# Designing a minibinder for the Fundidesulfovibrio cyclic AMP receptor protein

Target sequence: MSGFEGISLFADLDPGEIEAVRPLFTRREVPAATRIIAEGETGSEMFVLVAGSVRVVKSMVLPGIAPEALAGKEPSKVLAHLTGDDAPFFGEMGLVSDAPRSATVETQEPCIFLVTDRERLFKLVRARPETGCKLLAALCGRLAHMVRTSNAEVVKLTTALAILLAGRS

Starting binder: LSKIDVVKEQIIEEFGLTPEEEARVEEQFEKIKNTDDPEEIKDPVNELVQIVMEHLRHHGHHGHHDESTVRFELARIFFFGLHVEQI

Modelled complex:
Amino acid sequence: MSGFEGISLFADLDPGEIEAVRPLFTRREVPAATRIIAEGETGSEMFVLVAGSVRVVKSMVLPGIAPEALAGKEPSKVLAHLTGDDAPFFGEMGLVSDAPRSATVETQEPCIFLVTDRERLFKLVRARPETGCKLLAALCGRLAHMVRTSNAEVVKLTTALAILLAGRS
Amino acid sequence: LSKIDVVKEQIIEEFGLTPEEEARVEEQFEKIKNTDDPEEIKDPVNELVQIVMEHLRHHGHHGHHDESTVRFELARIFFFGLHVEQI
């Protein structure tokens, strides 16, 4: 299911506000095997997957590890598979940050996306401050949740790592 | 994108765990996810070590299957999970 009104960033918007937001998004059709986000590059676009499927891939080359130490193959791991059934969105960090993309997103089949970017978002915010405030508040809530979740996961993973390395049961 | 789920899936995939072993791994990660007490993480982590040790004994043992080696391989996977970030 790929309803525009069901996108979680729009949860507090009334129908008139949703219609004002709709023009921020451009439909983009992308063939299979296309990298729409490349790890290490900067980007300001956010993507909603309406149809098709993508995979999220991350390089196994960690900071401080020389590339030639890798066993003759560029190591990467698939972190997730996403399909248009849930209308997932990703890349929203590019709306508020200039940090390099943290993973690669590649289409596995022909896809349809709804795409917006930082410039379009902030143009809306300037033109419709009350709608923009609701959108930015929703984004902040999502990011705050992601920070709390990530912090909790880091604590658990570092604890597990310490247990594994200590060699005790 | 969950760091813990990535770690879970990498363990299952890298060791080629059976569906029964996968269910046991998922049970241990549910325990890890559902606690705020670091002391409660020790038993699930040690159980993960045992699951992998038992798997390696039953499905081949070319090379060392000692606990130290399994702990190191698991540690590498957990360390990778720390670097998983949102897009």

All structures and outcomes here come from computation, not from an assay.

## Around target Lys77 and Lys156

Problem: In the starting binder, Gln10 on helix 1 touches target Lys77, and Lys42 on helix 3 touches target Ile163 and Ser169. Do Gln10→Arg and Lys42→Gln improve predicted binding?

Solution: No, the variant is predicted to bind worse and is dropped. Arg10 still meets Lys77, while Gln42 keeps only Ile163. Arginine beside lysine may bring repulsion, though neither swap is tested alone.

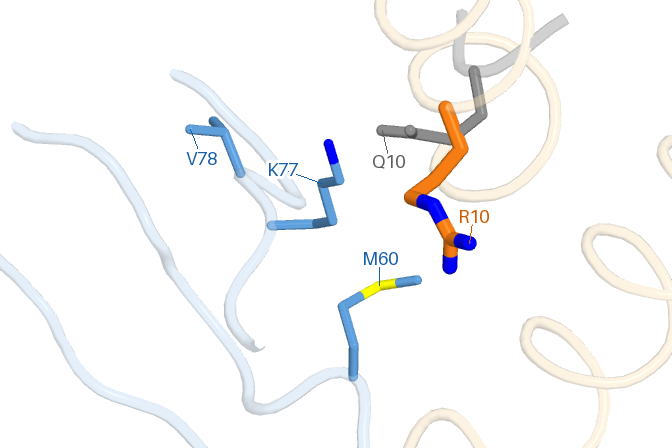
Gln10→Arg near target Met60, Lys77 and Val78, with the old side chain gray, the new one orange and the target blue. These views use one predicted model apiece and draw its polar contacts as dashes; some don't hold up in repeat predictions, and the text doesn't count them.

Problem: Binder Pro38 on helix 3 grazes target Thr159, and Gly81 on helix 4 grazes target Leu157. True or false: Pro38→Tyr with Gly81→Ser strengthens predicted binding.

Solution: False; modelled binding gets weaker. Tyr38 reaches target Val155 and Lys156, and Ser81 still only brushes Leu157. Binder Ile4 loses Lys156 and binder Leu82 loses target Thr158, so the added bulk may disturb the fit.

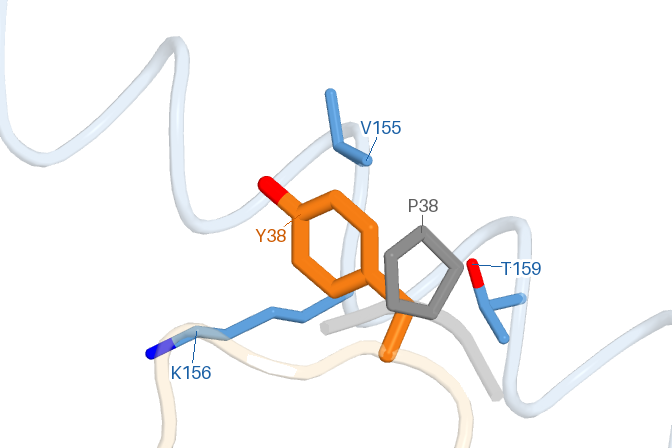
Pro38→Tyr near target Val155, Lys156 and Thr159.

Problem: Binder Gln10 rests against target Lys77, while Arg24 on helix 2 has no lasting target contact. Is predicted binding better after Gln10→Leu and Arg24→Leu, or not?

Solution: Better, yes, and this variant becomes the running best. Leu10 keeps the Lys77 contact, and Leu24 stays off the target. Leucine may suit the hydrocarbon stem of lysine, or either swap may steady a helix; the credit cannot be divided.

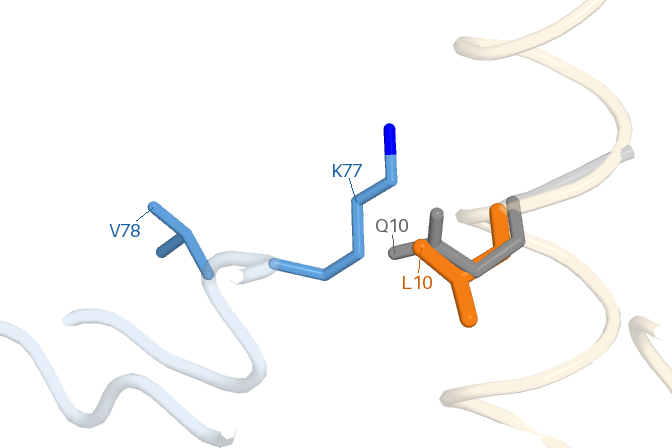
Gln10→Leu near target Lys77 and Val78.

## Along the target's C-terminal helix

Problem: Binder Leu82 on helix 4 sits against target Val154 and Leu157. Does Leu82→Ile confer improved recognition of the target?

Solution: No; predicted recognition is unaffected, so leucine stays. Ile82 keeps both contacts, suggesting that this nonpolar patch accepts either shape.

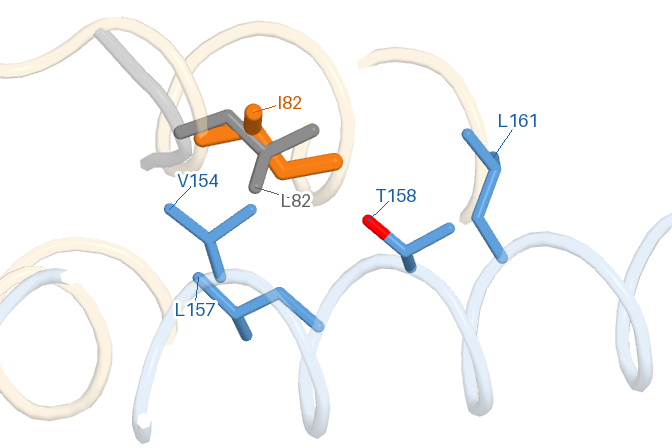
Leu82→Ile near target Val154, Leu157, Thr158 and Leu161.

Problem: On binder helix 1, Ile4 touches target Glu153, Lys156 and Leu157, with a backbone hydrogen bond to Glu153, and Val7 touches Leu157. Is binding gained or reduced with Ile4→Met and Val7→Leu?

Solution: Reduced, in the prediction. Both new residues keep those contacts, but binder Ile32 loses its backbone hydrogen bond to Lys156. The longer side chains may nudge the binder out of position.

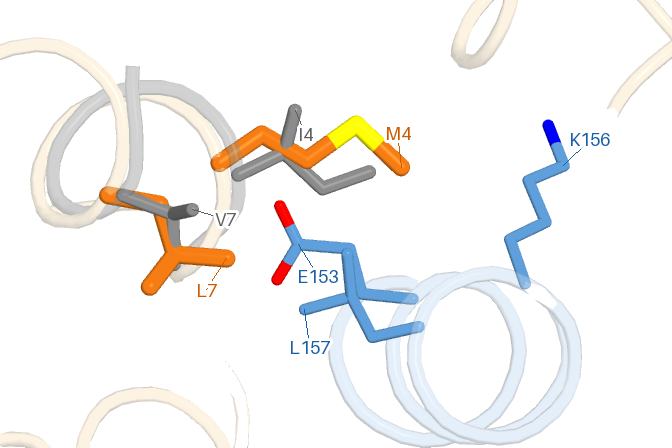
Ile4→Met and Val7→Leu near target Glu153, Lys156 and Leu157.

Problem: Binder Leu74 on helix 4 leans on target Leu164. Does Leu74→Gly make the binder bind better?

Solution: No, it is predicted to bind far worse. The variant cannot be placed reliably on the target, so its contacts are unknown. Glycine removes a nonpolar side chain and favors helices poorly, which could harm both interface and fold.

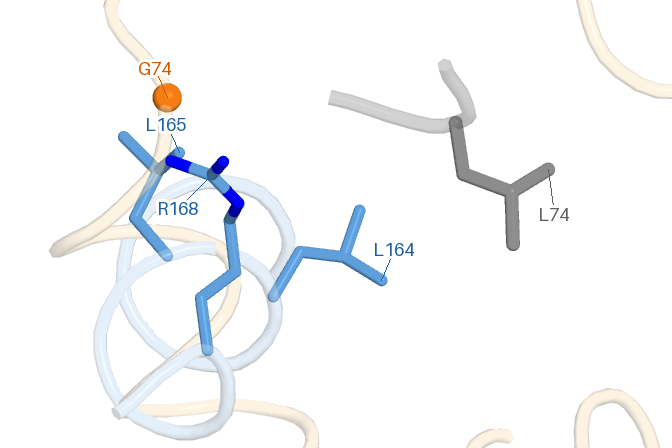
Leu74→Gly, laid onto the earlier design's pose, near target Leu164, Leu165 and Arg168.

Problem: Binder Leu1, at the chain's start, touches target Leu79, and Leu82 touches target Val154 and Leu157. True or false: Leu1→Trp with Leu82→Gly strengthens binding.

Solution: False; computed binding gets much weaker. Trp1 spreads over target Val56, Leu79 and Ala80, but Gly82 hardly reaches its partners, and binder Lys3 loses Leu157. A gap at position 82 is a plausible cause, though tryptophan may contribute.

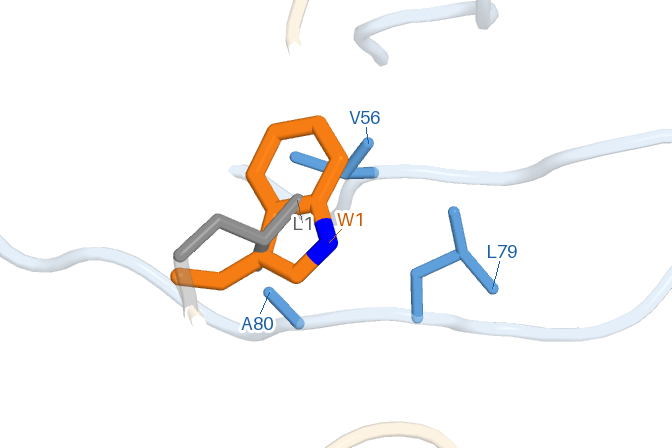
Leu1→Trp near target Val56, Leu79 and Ala80.

## The middle of binder helix 4

Problem: Binder Phe80 lies against target Lys58, Met60 and Leu79. Is binding better after Phe80→Glu, or not?

Solution: Not better; it is predicted to be worse. Glu80 keeps only Met60, binder Leu1 and Val84 lose Leu79, and binder Arg76 comes close to the similarly charged target Lys77. Despite the nearby lysines, this site seems to prefer a broad nonpolar surface to an acid.

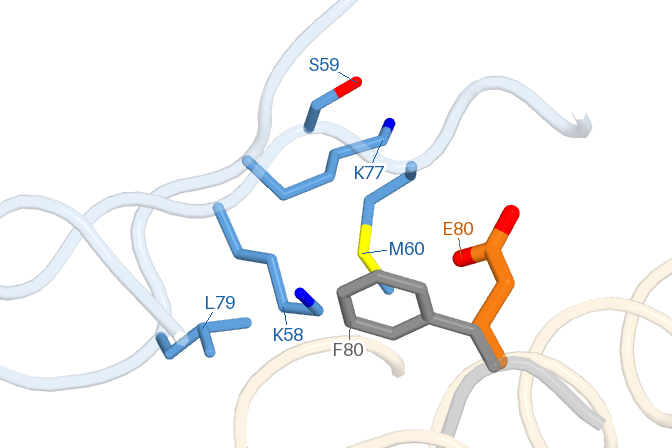
Phe80→Glu near target Lys58, Met60, Lys77 and Leu79.

Problem: Binder Ala75 nestles against target Leu164 and Leu165. Does Ala75→Ser confer improved recognition?

Solution: No; modelled recognition is about the same, and alanine stays. Ser75 touches both leucines, probably because it is small enough to fit the same space.

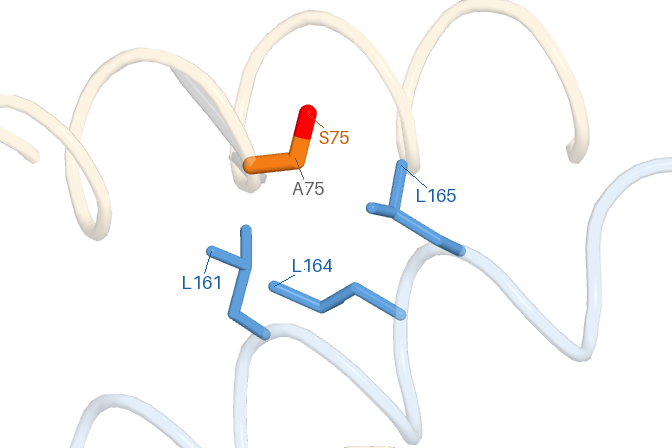
Ala75→Ser near target Leu161, Leu164 and Leu165.

Problem: Binder Arg76 only skims target Met60. Is binding gained or reduced with Arg76→Lys?

Solution: Neither; the prediction is essentially unchanged, and arginine stays. Lys76 has no persistent target contact. The swap preserves the charge and likely has little to lose.

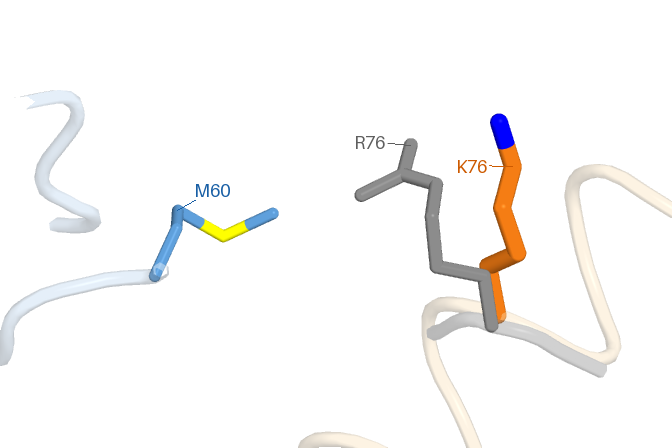
Arg76→Lys near target Met60.

## Binder helix 1 and the tail

Problem: Binder Glu14 on helix 1 forms a salt bridge with target Lys77. Does Glu14→Pro make the binder bind better?

Solution: No, it is expected to bind worse. Pro14 touches Lys77 but cannot pair with its charge, and binder Phe80 and Val84 lose target Leu79. Both the missing salt bridge and proline's strain on the helix could matter.

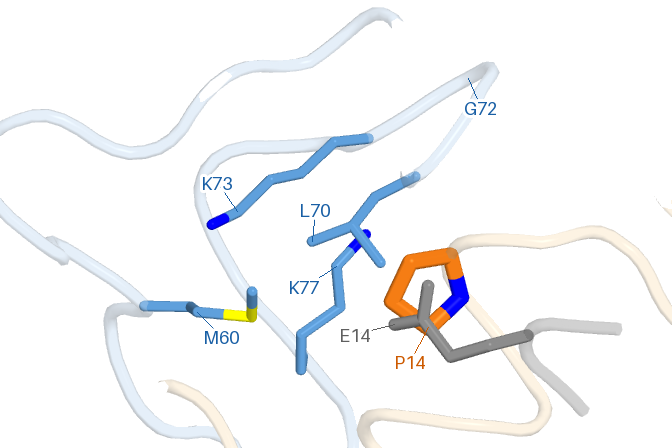
Glu14→Pro near target Met60, Lys73 and Lys77.

Problem: Binder Lys3 on helix 1 lies along target Ser150, Glu153, Val154 and Leu157, with a backbone hydrogen bond to Glu153. True or false: Lys3→Tyr strengthens binding.

Solution: False; predicted binding gets far weaker. Tyr3 keeps everything but Leu157, while binder Ile4 loses its contact with target Lys156 and Ile32 its hydrogen bond there. A rigid ring probably fits less well than flexible lysine, whose charge may also complement Glu153.

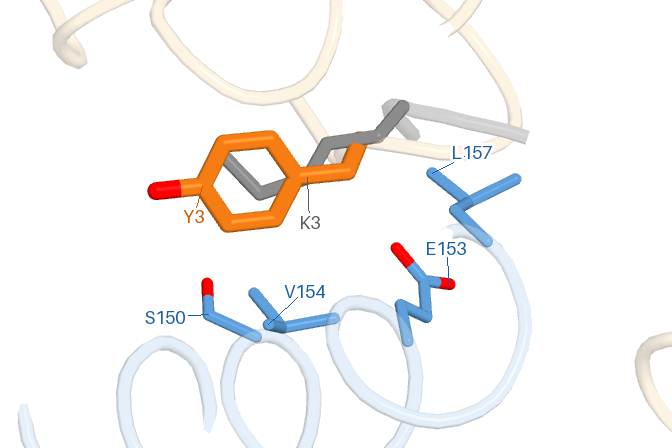
Lys3→Tyr near target Ser150, Glu153, Val154 and Leu157.

Problem: Binder Lys3 spans that same stretch, while Gln86 in the tail touches target Met146 and makes a backbone hydrogen bond to target Ser102. Is binding better after Lys3→Ser and Gln86→Phe, or not?

Solution: No, it is modelled as much worse. Phe86 keeps its contacts and adds target Ser150. Ser3 hydrogen-bonds to Glu153 but gives up lysine's packing, and binder Val7 loses Leu157. With the tyrosine result, this points toward position 3, although Phe86 could share the blame.

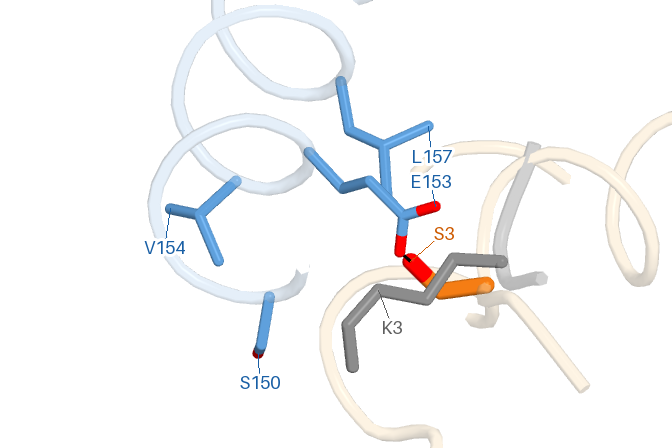
Lys3→Ser near target Ser150, Glu153, Val154 and Leu157.

Problem: The binder's last residue, Ile87, tucks against target Ile37 and Val56. Does Ile87→His confer improved recognition?

Solution: No, predicted recognition worsens sharply. His87 shifts to target Ser102 and Met146, hydrogen-bonding to the serine, while binder Gln86 loses its own bond there. The polar ring apparently cannot replace a nonpolar anchor.

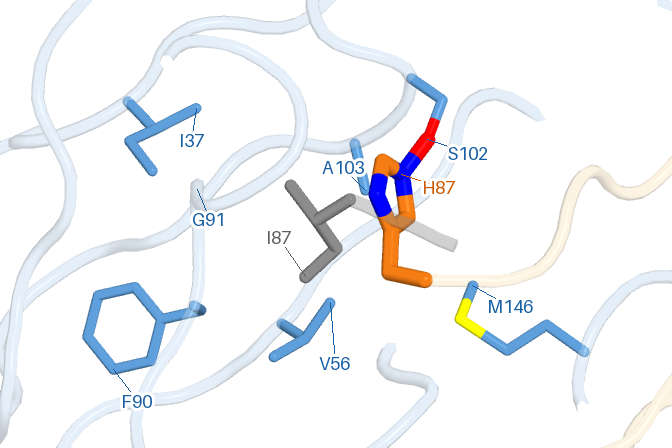
Ile87→His near target Ile37, Val56, Ser102 and Met146.

## The flanks of the site

Problem: Binder Lys42 on helix 3 touches target Ile163. Is binding gained or reduced with Lys42→Thr?

Solution: Neither; computed binding holds about level, and lysine stays. Thr42 keeps the contact, so length and charge seem unimportant here. That hints, without proving it, that Arg10 caused the earlier loss alongside Gln42.

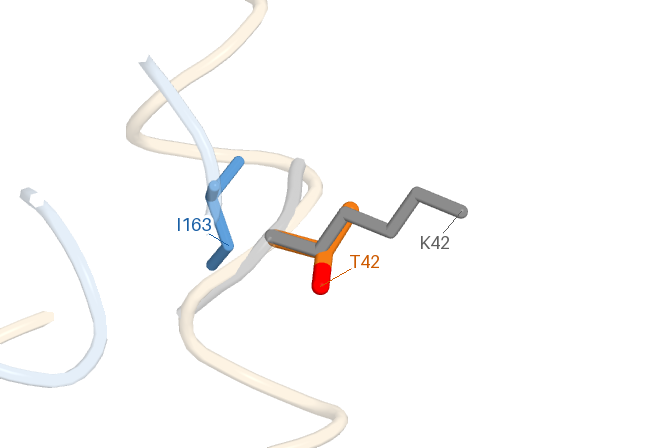
Lys42→Thr near target Ile163.

Problem: Binder Glu9 on helix 1 makes no sustained contact with the target. Does Glu9→Lys make the binder bind better?

Solution: Yes, predicted binding goes up, and this variant becomes the running best. Lys9 hydrogen-bonds to the backbone of target Val78 and rests on target Leu79. Lysine likely suits this strand because its tip can donate to a backbone carbonyl, which glutamate cannot, while its stem covers the leucine.

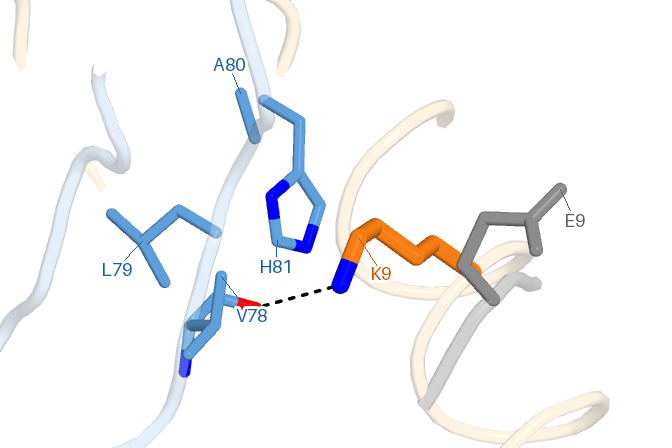
Glu9→Lys near target Val78, Leu79, Ala80 and His81.

Problem: On binder helix 4, Phe72 touches target Arg168, and Leu82 now touches target Val154, Leu157 and Thr158. True or false: Phe72→Leu with Leu82→Val strengthens binding.

Solution: False; predicted binding is essentially unchanged, so neither swap is kept. Leu72 still meets Arg168, and Val82 loses only Thr158. Smaller nonpolar residues seem adequate, unless the two effects cancel.

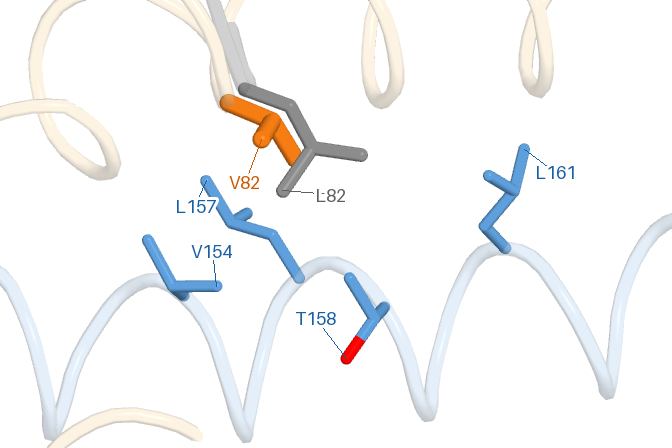
Leu82→Val near target Val154, Leu157, Thr158 and Leu161.

## What the target wants

The best design overall carries Glu9→Lys, Gln10→Leu and Arg24→Leu. It is predicted to bind far better than the start, with a confidently modelled interface.

Final binder: LSKIDVVKKLIIEEFGLTPEEEALVEEQFEKIKNTDDPEEIKDPVNELVQIVMEHLRHHGHHGHHDESTVRFELARIFFFGLHVEQI

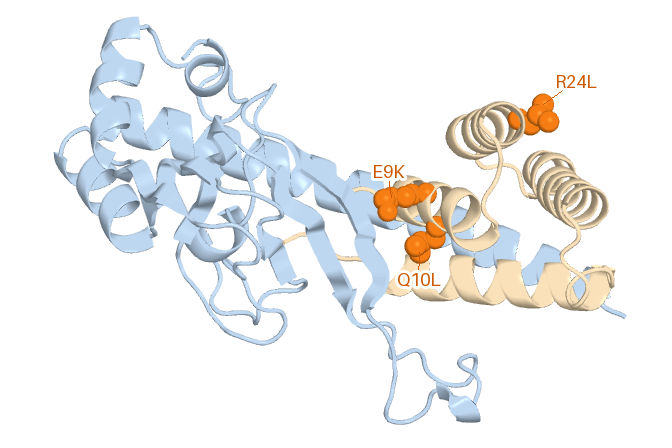
The final complex, with the target pale blue, the binder pale orange and the side chains that differ from the start as orange spheres.

The predictions favor nonpolar cover along the target's C-terminal helix: binder Leu74 against Leu164, and leucine, isoleucine or probably valine at 82 against Val154 and Leu157. Binder Val45 and Phe78 add to this surface but are untested. The same target helix suits a long, flexible Lys3 beside Glu153, with Ile4 and Val7 next to it.

On the target's strands and loops, the predictions favor aromatic Phe80 over Met60 and Leu79, and nonpolar Ile87 against Ile37 and Val56. They also favor Lys9 bonding to the Val78 backbone, Glu14 pairing with Lys77 and, less certainly, Leu10 beside that lysine. Binder positions 42, 75 and 76 tolerate the modest swaps tried.

The modelled results argue against glycine at nonpolar contacts, charged or polar replacements at binder positions 80 and 87, proline at 14, tyrosine or probably serine at 3, and possibly a positive charge at 10.